The target is a DUF1311 domain-containing protein from Enterobacter.

Target sequence: MKVIYQKIYTIIESRNVPDVAKNFELAQKSWLVSRENWCDVQGFMIGSPMYSVFRMDMNISRVDDLNDLLDQIQN

Starting antibody Fv, with heavy (HC) and light (LC) chains each numbered sequentially: VH: EVQLVESGGGLVQPGGSLRLSCAASGFTISDGPMHWVRKAPGKGLEWVARIDIGKGRTRYADSVKGRFTISADTSKNTAYLQMNSLRAEDTAVYYCSRLDFGPYGPKFYWGQGTLVTVSS VL: DIQMTQSPSSLSASVGDRVTITCRASQDVDDALAWYQEKPGKAPKLLIYSADFLESGVPSRFSGSRSGTDFTLTISSLQPEDFATYYCQQLLGRHDTFGQGTKVEIK

Structure prediction before any mutation:
């Protein structure tokens, strides 16, 4: 995830759109917080191994969304 | 009882086309990703393509991008691989698969494979 | 793209030996790694998912582990039926790439 995030951030930054770069950073930070909190709820209320399973599934889905964004902006 | 059944393999000349089908039963293909994986003679497993039907998303290995198209028909619970501009190096057994860690437990399903031979 | 470097490419071992196969990812893949066993004329069989979870029905002599981007499949006591080719696959990147494979031959 870190590698794909940094590729996108570098492209946004190179286009001199600082408000967009800030929003992208905030979106990812907020998503990471949401992932942790959601996985904590799953682990506590349903039990292990649901924390690890949901975290992995969320990570896979997010990386694929970030790859779509990269494809859209690499023209 | 989960089953994936590939069909449509055969002998084709270089530059030709084939369409592979993957009929699924025991699960709904739109609930997660579907994959094509191939094994060429004397070589290892190579991931070819993925479709996530729910998101309308496709991914391709660089070796096939622009020549192959993965698709699905949810009414038939069937995935497809349209293979165009075939080359000798595309000769392989092609597997249809579900390869998903999933929030509801892992789903790793494989078909029996279908042989594609690209030769003069 | 994420490259999976698998080693060794082949090995020979005796029944009862401890066998270790490694995969290195070119970048972080989290725990999104599976290990497969492939025998001639058969579809790949899942052994390990999410780096270290044993698939149902797989003998307990198989185990997986992770250290950063280094992943290991271990067979604690090799059996005659373990003659096969083993693959890792990452499922986090844009492309769901496999390692090159490791052929295990029984002496």

All structures and effects below are predictions from a structural model, and none has been verified by experiment.

The first candidate carries HC R57N, in CDR-H2, and its predicted hold on the target is looser. HC Arg57 packs against target Asp64 and Asp68 and forms salt bridges with both, as well as with Asp65. Asparagine still hydrogen-bonds to Asp64 and Asp68, and HC Lys55 picks up a salt bridge to Asp64, but that apparently cannot replace a long, positive side chain on such an acidic patch.

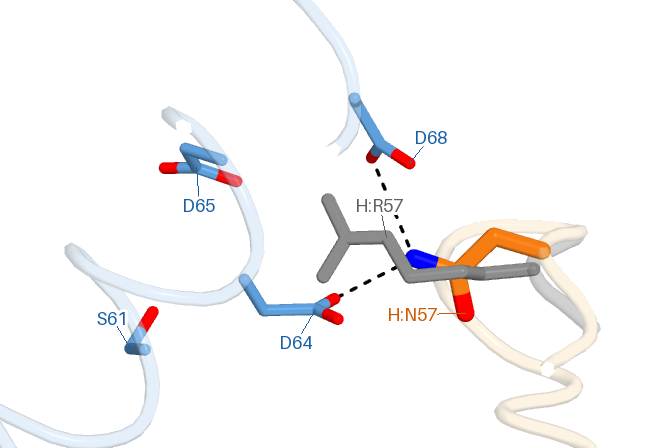
HC R57N near target Ser61, Asp64, Asp65 and Asp68, with the old side chain in gray, the new one in orange and target residues in blue. Each close-up shows one of several predicted models, with close polar atoms joined by dashes; only those that persist from model to model count as bonds in the text.

With HC G102N, in CDR-H3, the interface is likely about as good as that of the parent sequence. The glycine only grazes target Val53 and Asp57, and the asparagine finds no lasting partner, so there seems little to gain or lose. The parent sequence stays.

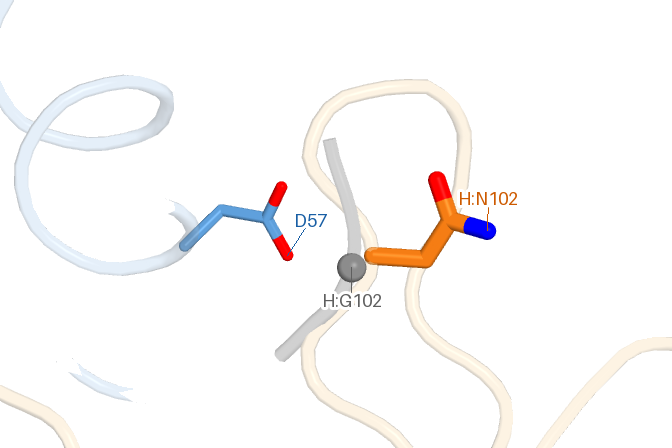
HC G102N beside target Asp57.

Given HC R59K, in CDR-H2, predicted binding drops. The arginine forms salt bridges with target Asp64 and Asp68 and hydrogen-bonds to the Asp64 backbone. Lysine keeps only the Asp64 salt bridge. Charge alone seems insufficient here, probably because arginine's broad guanidinium group can serve more partners than lysine's amine.

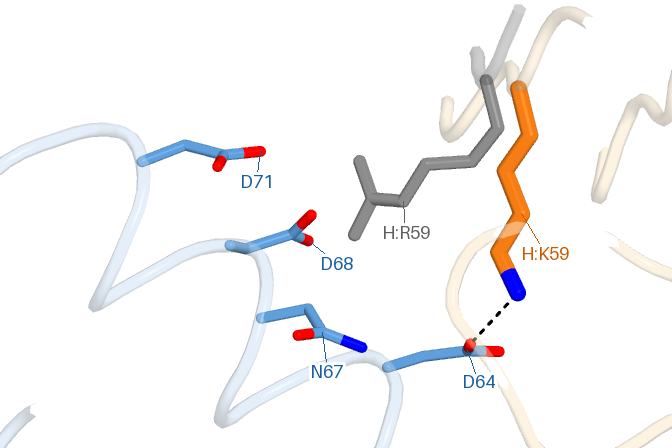
HC R59K with target Asp64, Asn67, Asp68 and Asp71.

With LC G93Y applied, in CDR-L3, binding is expected to be greatly reduced. The glycine makes only glancing contact with target Asn67, and the tyrosine variant cannot be placed reliably on the target. The loop may need glycine's flexibility or lack room for a ring, though the contacts don't settle it.

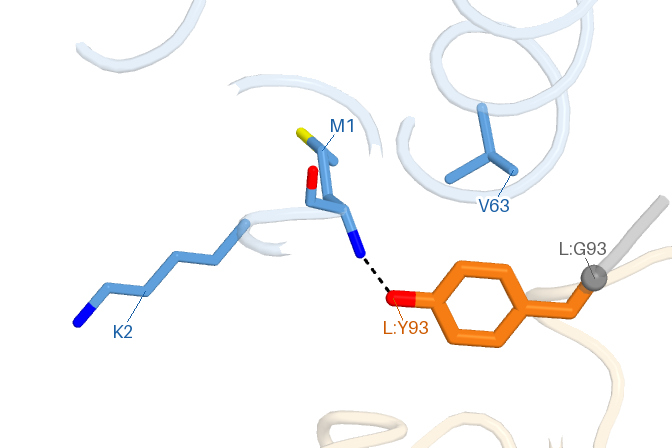
LC G93Y with target Met1, Lys2 and Val63.

The HC R59N variant is modelled as a much weaker binder. No dependable binding arrangement emerges, so there are no new contacts to read. Asparagine has neither the reach nor the charge that HC Arg59 brings to target Asp64 and Asp68, which may be why it fares worse than lysine.

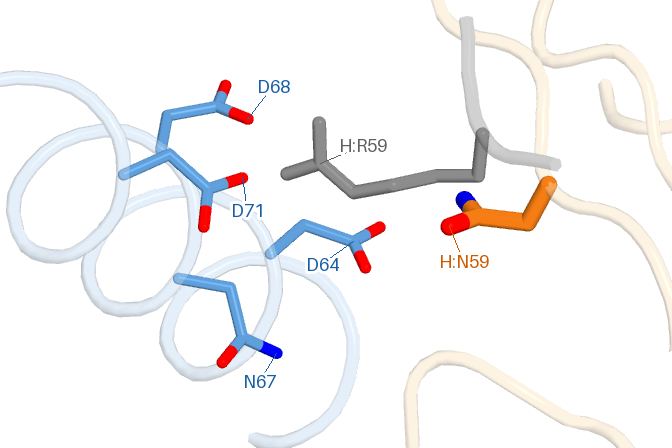
HC R59N with target Asp64, Asn67, Asp68 and Asp71.

Next is LC F53D, in CDR-L2, and the predicted hold is neither tighter nor looser. The phenylalanine just brushes target Pro49, while the aspartate makes no persistent contact. Such a drastic swap passing unnoticed suggests a peripheral position. It is not carried forward.

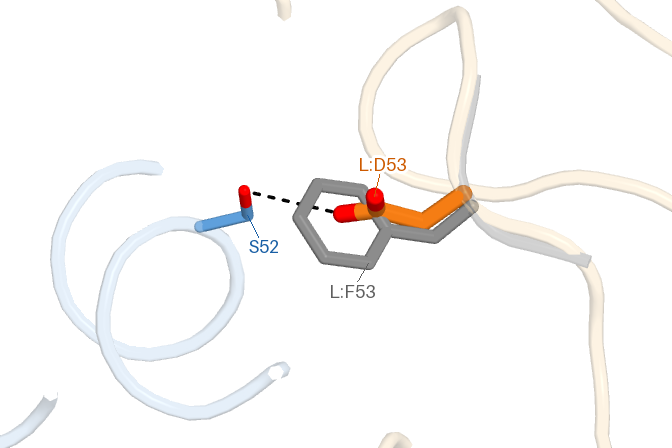
LC F53D near target Ser52, with the old binder superimposed on the new pose.

For HC R57W, the interface is likely far worse than that of the parent sequence. The model offers no trustworthy placement for this candidate. Tryptophan has plenty of surface for packing but cannot form arginine's salt bridges with target Asp64, Asp65 and Asp68. Together with the asparagine result, this points to a need for positive charge.

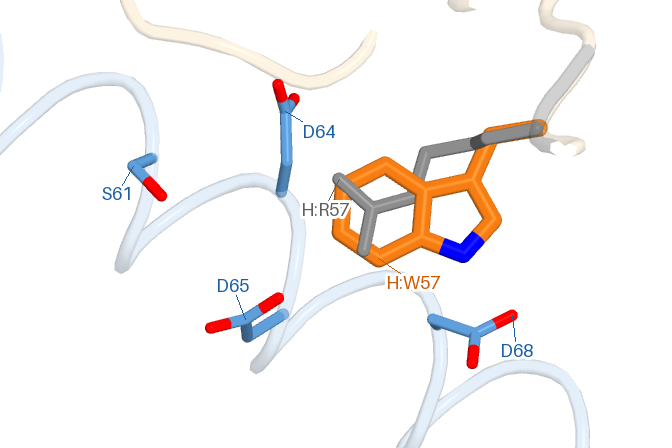
HC R57W with target Ser61, Asp64, Asp65 and Asp68.

Given LC L92K, in CDR-L3, computed binding falls sharply. The leucine rests against target Asn59, Ile60 and Val63, a largely nonpolar spot, and with lysine the complex becomes uncertain. Burying a charge there is probably costly, even with acidic residues close by on the same helix.

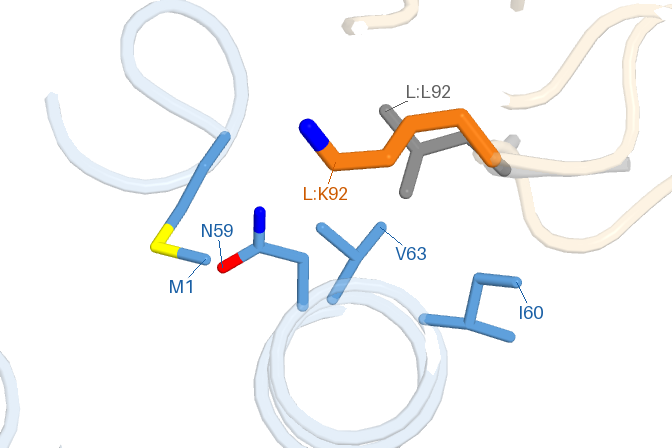
LC L92K, superimposed on the parent's pose, with target Met1, Asn59, Ile60 and Val63.

With HC G32R (CDR-H1) and LC A32V (CDR-L1) applied together, predicted binding is enhanced. The glycine has no regular partner, whereas the arginine forms a salt bridge with target Asp57, and HC Asp100 no longer sits close to that like charge. The valine keeps alanine's packing on target Met56 and Ile60 and adds Asn59. Meanwhile HC Phe101 extends its packing to target Val53 and Asp57, as HC Pro103 loses Phe54 and Asp57. Better charge pairing and a snugger fit are both plausible, but neither change is tested alone. Both enter the parent sequence.

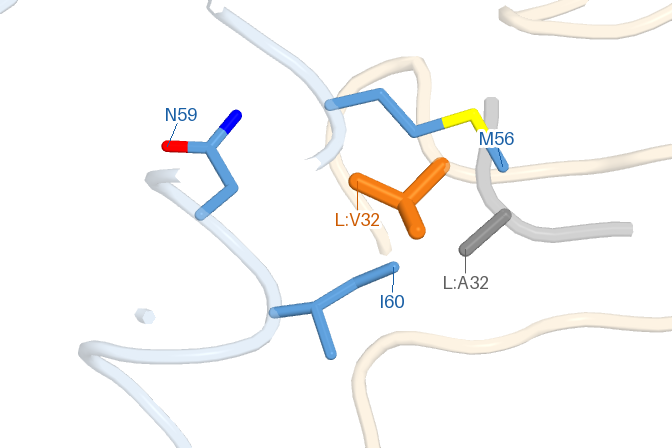
LC A32V with target Met56, Asn59 and Ile60.

The variant combining HC P103S (CDR-H3) and LC R94G (CDR-L3) appears in the model to be a far weaker binder. Proline and serine alike only skim the target around Met50. LC Arg94, however, packs against and hydrogen-bonds to target Asn67 and forms a salt bridge with Asp71, all of which glycine gives up. HC Arg59 also loses its salt bridge to target Asp64. Removing LC Arg94 is the likelier cause, though the proline's loss could contribute.

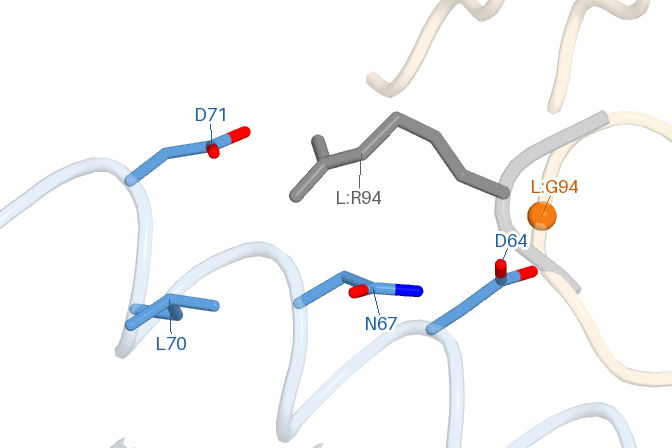
LC R94G with target Asp64, Asn67, Leu70 and Asp71.

The change HC F101H, in CDR-H3, loosens the predicted hold. Phenylalanine lies across target Val53, Met56, Asp57 and Ile60. Histidine packs against Val53 and Phe54 and hydrogen-bonds to Asp57, but leaves Met56 and Ile60. The polar bond seems a poor trade for that hydrophobic contact.

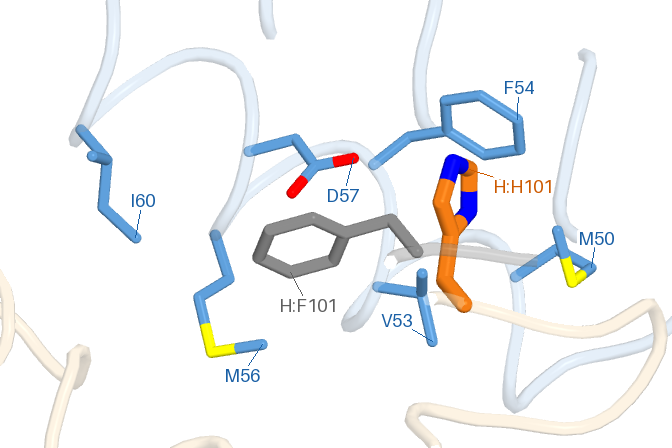
HC F101H with target Val53, Phe54, Met56, Asp57 and Ile60.

With HC F101Y, the interface is likely worse than that of the parent sequence. Tyrosine keeps the packing on target Val53 and Asp57 and adds a hydrogen bond to Asp57, yet it too lets go of Met56 and Ile60. Both polar rings lose the same partners, suggesting that this site prefers a wholly nonpolar one.

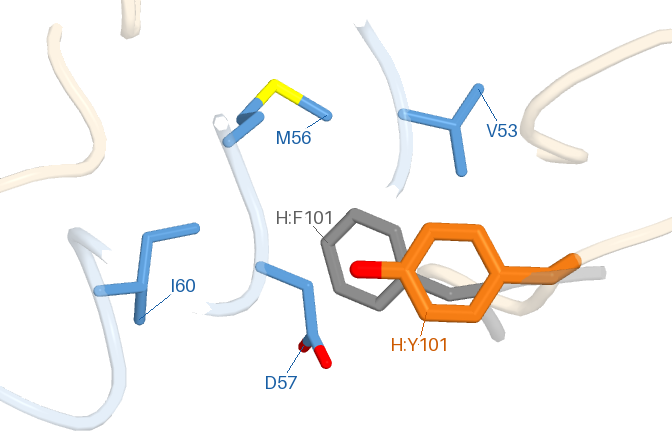
HC F101Y with target Val53, Met56, Asp57 and Ile60.

Given LC Y49W, a framework change, predicted binding rises. Tyrosine packs only against target Val53, while the larger tryptophan also covers Pro49 and Ser52. Other contacts shift: HC Arg59 trades target Asp68 for Asp71, LC Ser50 loses a hydrogen bond to the Ser52 backbone, and HC Asp52 comes near the like charge of Asp64. The broader packing presumably outweighs any cost, and this candidate becomes the parent sequence.

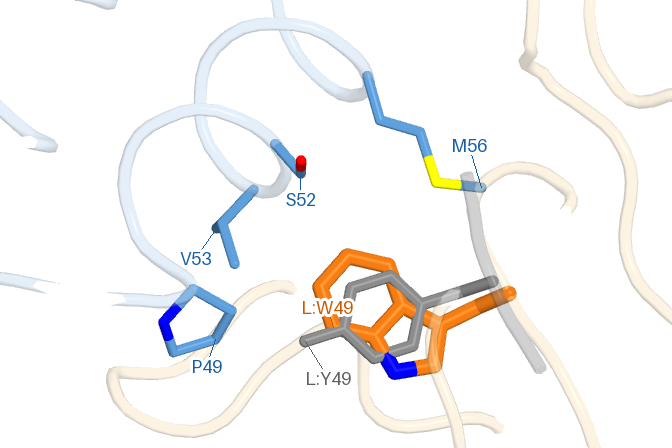
LC Y49W with target Pro49, Ser52, Val53 and Met56.

With LC D31Q applied, in CDR-L1, binding is expected to be enhanced. In the current parent sequence the aspartate forms a salt bridge with target Arg55, which glutamine only brushes. The contacts don't explain the gain, although an exposed salt bridge can be worth little, and the change may ease repulsion from neighbouring LC Asp30. It is carried forward.

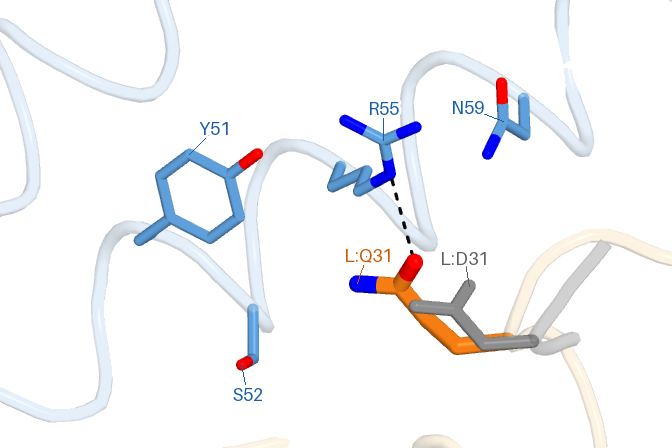
LC D31Q with target Tyr51, Ser52, Arg55 and Asn59.

The HC P106V variant, changed in CDR-H3, is modelled as essentially no different as a binder. Proline grazes target Val53, and valine grazes both Val53 and Met56. Neither appears close enough to pack properly, and the parent sequence keeps its proline.

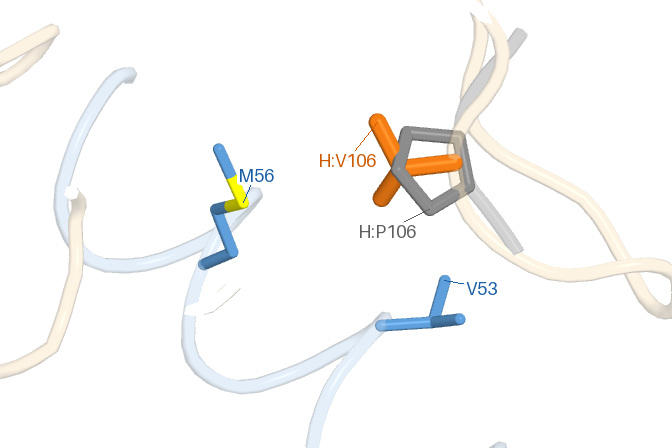
HC P106V with target Val53 and Met56.

For LC S50N, in CDR-L2, the predicted hold is looser. Serine lightly touches target Ser52 and Met56, whereas asparagine packs against Met56. More contact need not help: a polar amide pressed onto methionine may give up water without gaining a hydrogen bond. The serine stays.

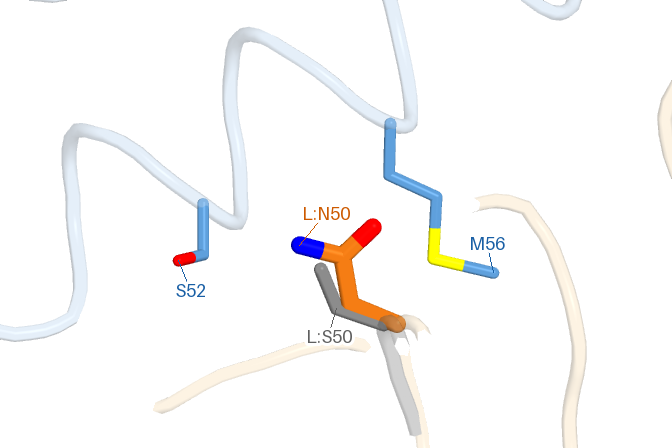
LC S50N with target Ser52 and Met56.

The best design overall carries HC G32R with LC D31Q, A32V and Y49W. It is predicted to bind far better than the starting design, with a confidently modelled interface.

Its sequence: VH: EVQLVESGGGLVQPGGSLRLSCAASGFTISDRPMHWVRKAPGKGLEWVARIDIGKGRTRYADSVKGRFTISADTSKNTAYLQMNSLRAEDTAVYYCSRLDFGPYGPKFYWGQGTLVTVSS VL: DIQMTQSPSSLSASVGDRVTITCRASQDVDQVLAWYQEKPGKAPKLLIWSADFLESGVPSRFSGSRSGTDFTLTISSLQPEDFATYYCQQLLGRHDTFGQGTKVEIK

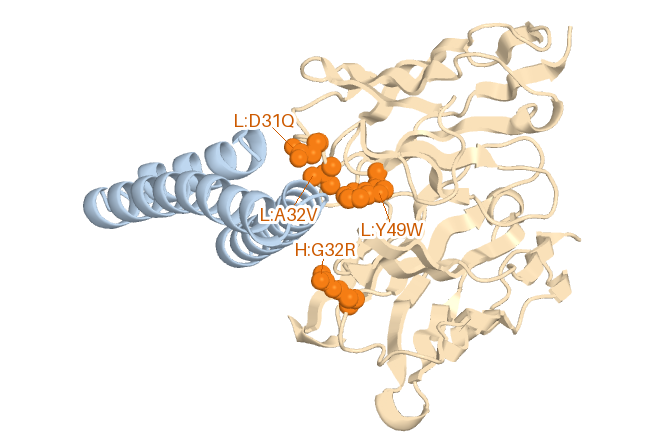
The whole final complex, with the target in pale blue, the binder in pale orange and side chains that differ from the start as orange spheres.

For this target, the predictions favor arginines along the acidic helix face. HC Arg57 engages target Asp64, Asp65 and Asp68, while HC Arg59 joins HC Arg50 at Asp64. LC Arg94 at target Asn67 and Asp71, and HC Arg32 at Asp57, fit the same picture, though each is only changed as part of a pair.

Beside those charges, the predictions favor nonpolar packing: HC Phe101 over target Val53, Met56 and Ile60, LC Leu92 against Val63, and the broad ring of LC Trp49 over Pro49, Ser52 and Val53. LC Val32 probably suits Met56 and Ile60, again on paired evidence, and neutral glutamine is preferred to aspartate at LC 31.

The predictions argue against neutral replacements for the CDR-H2 arginines at HC 57 and 59, and even against lysine at HC 59. They also disfavor polar rings at HC 101, lysine at LC 92, and the larger side chains tried at LC Gly93 and LC Ser50. HC 102, HC 106 and LC 53 tolerate the changes tried but show no predicted gain.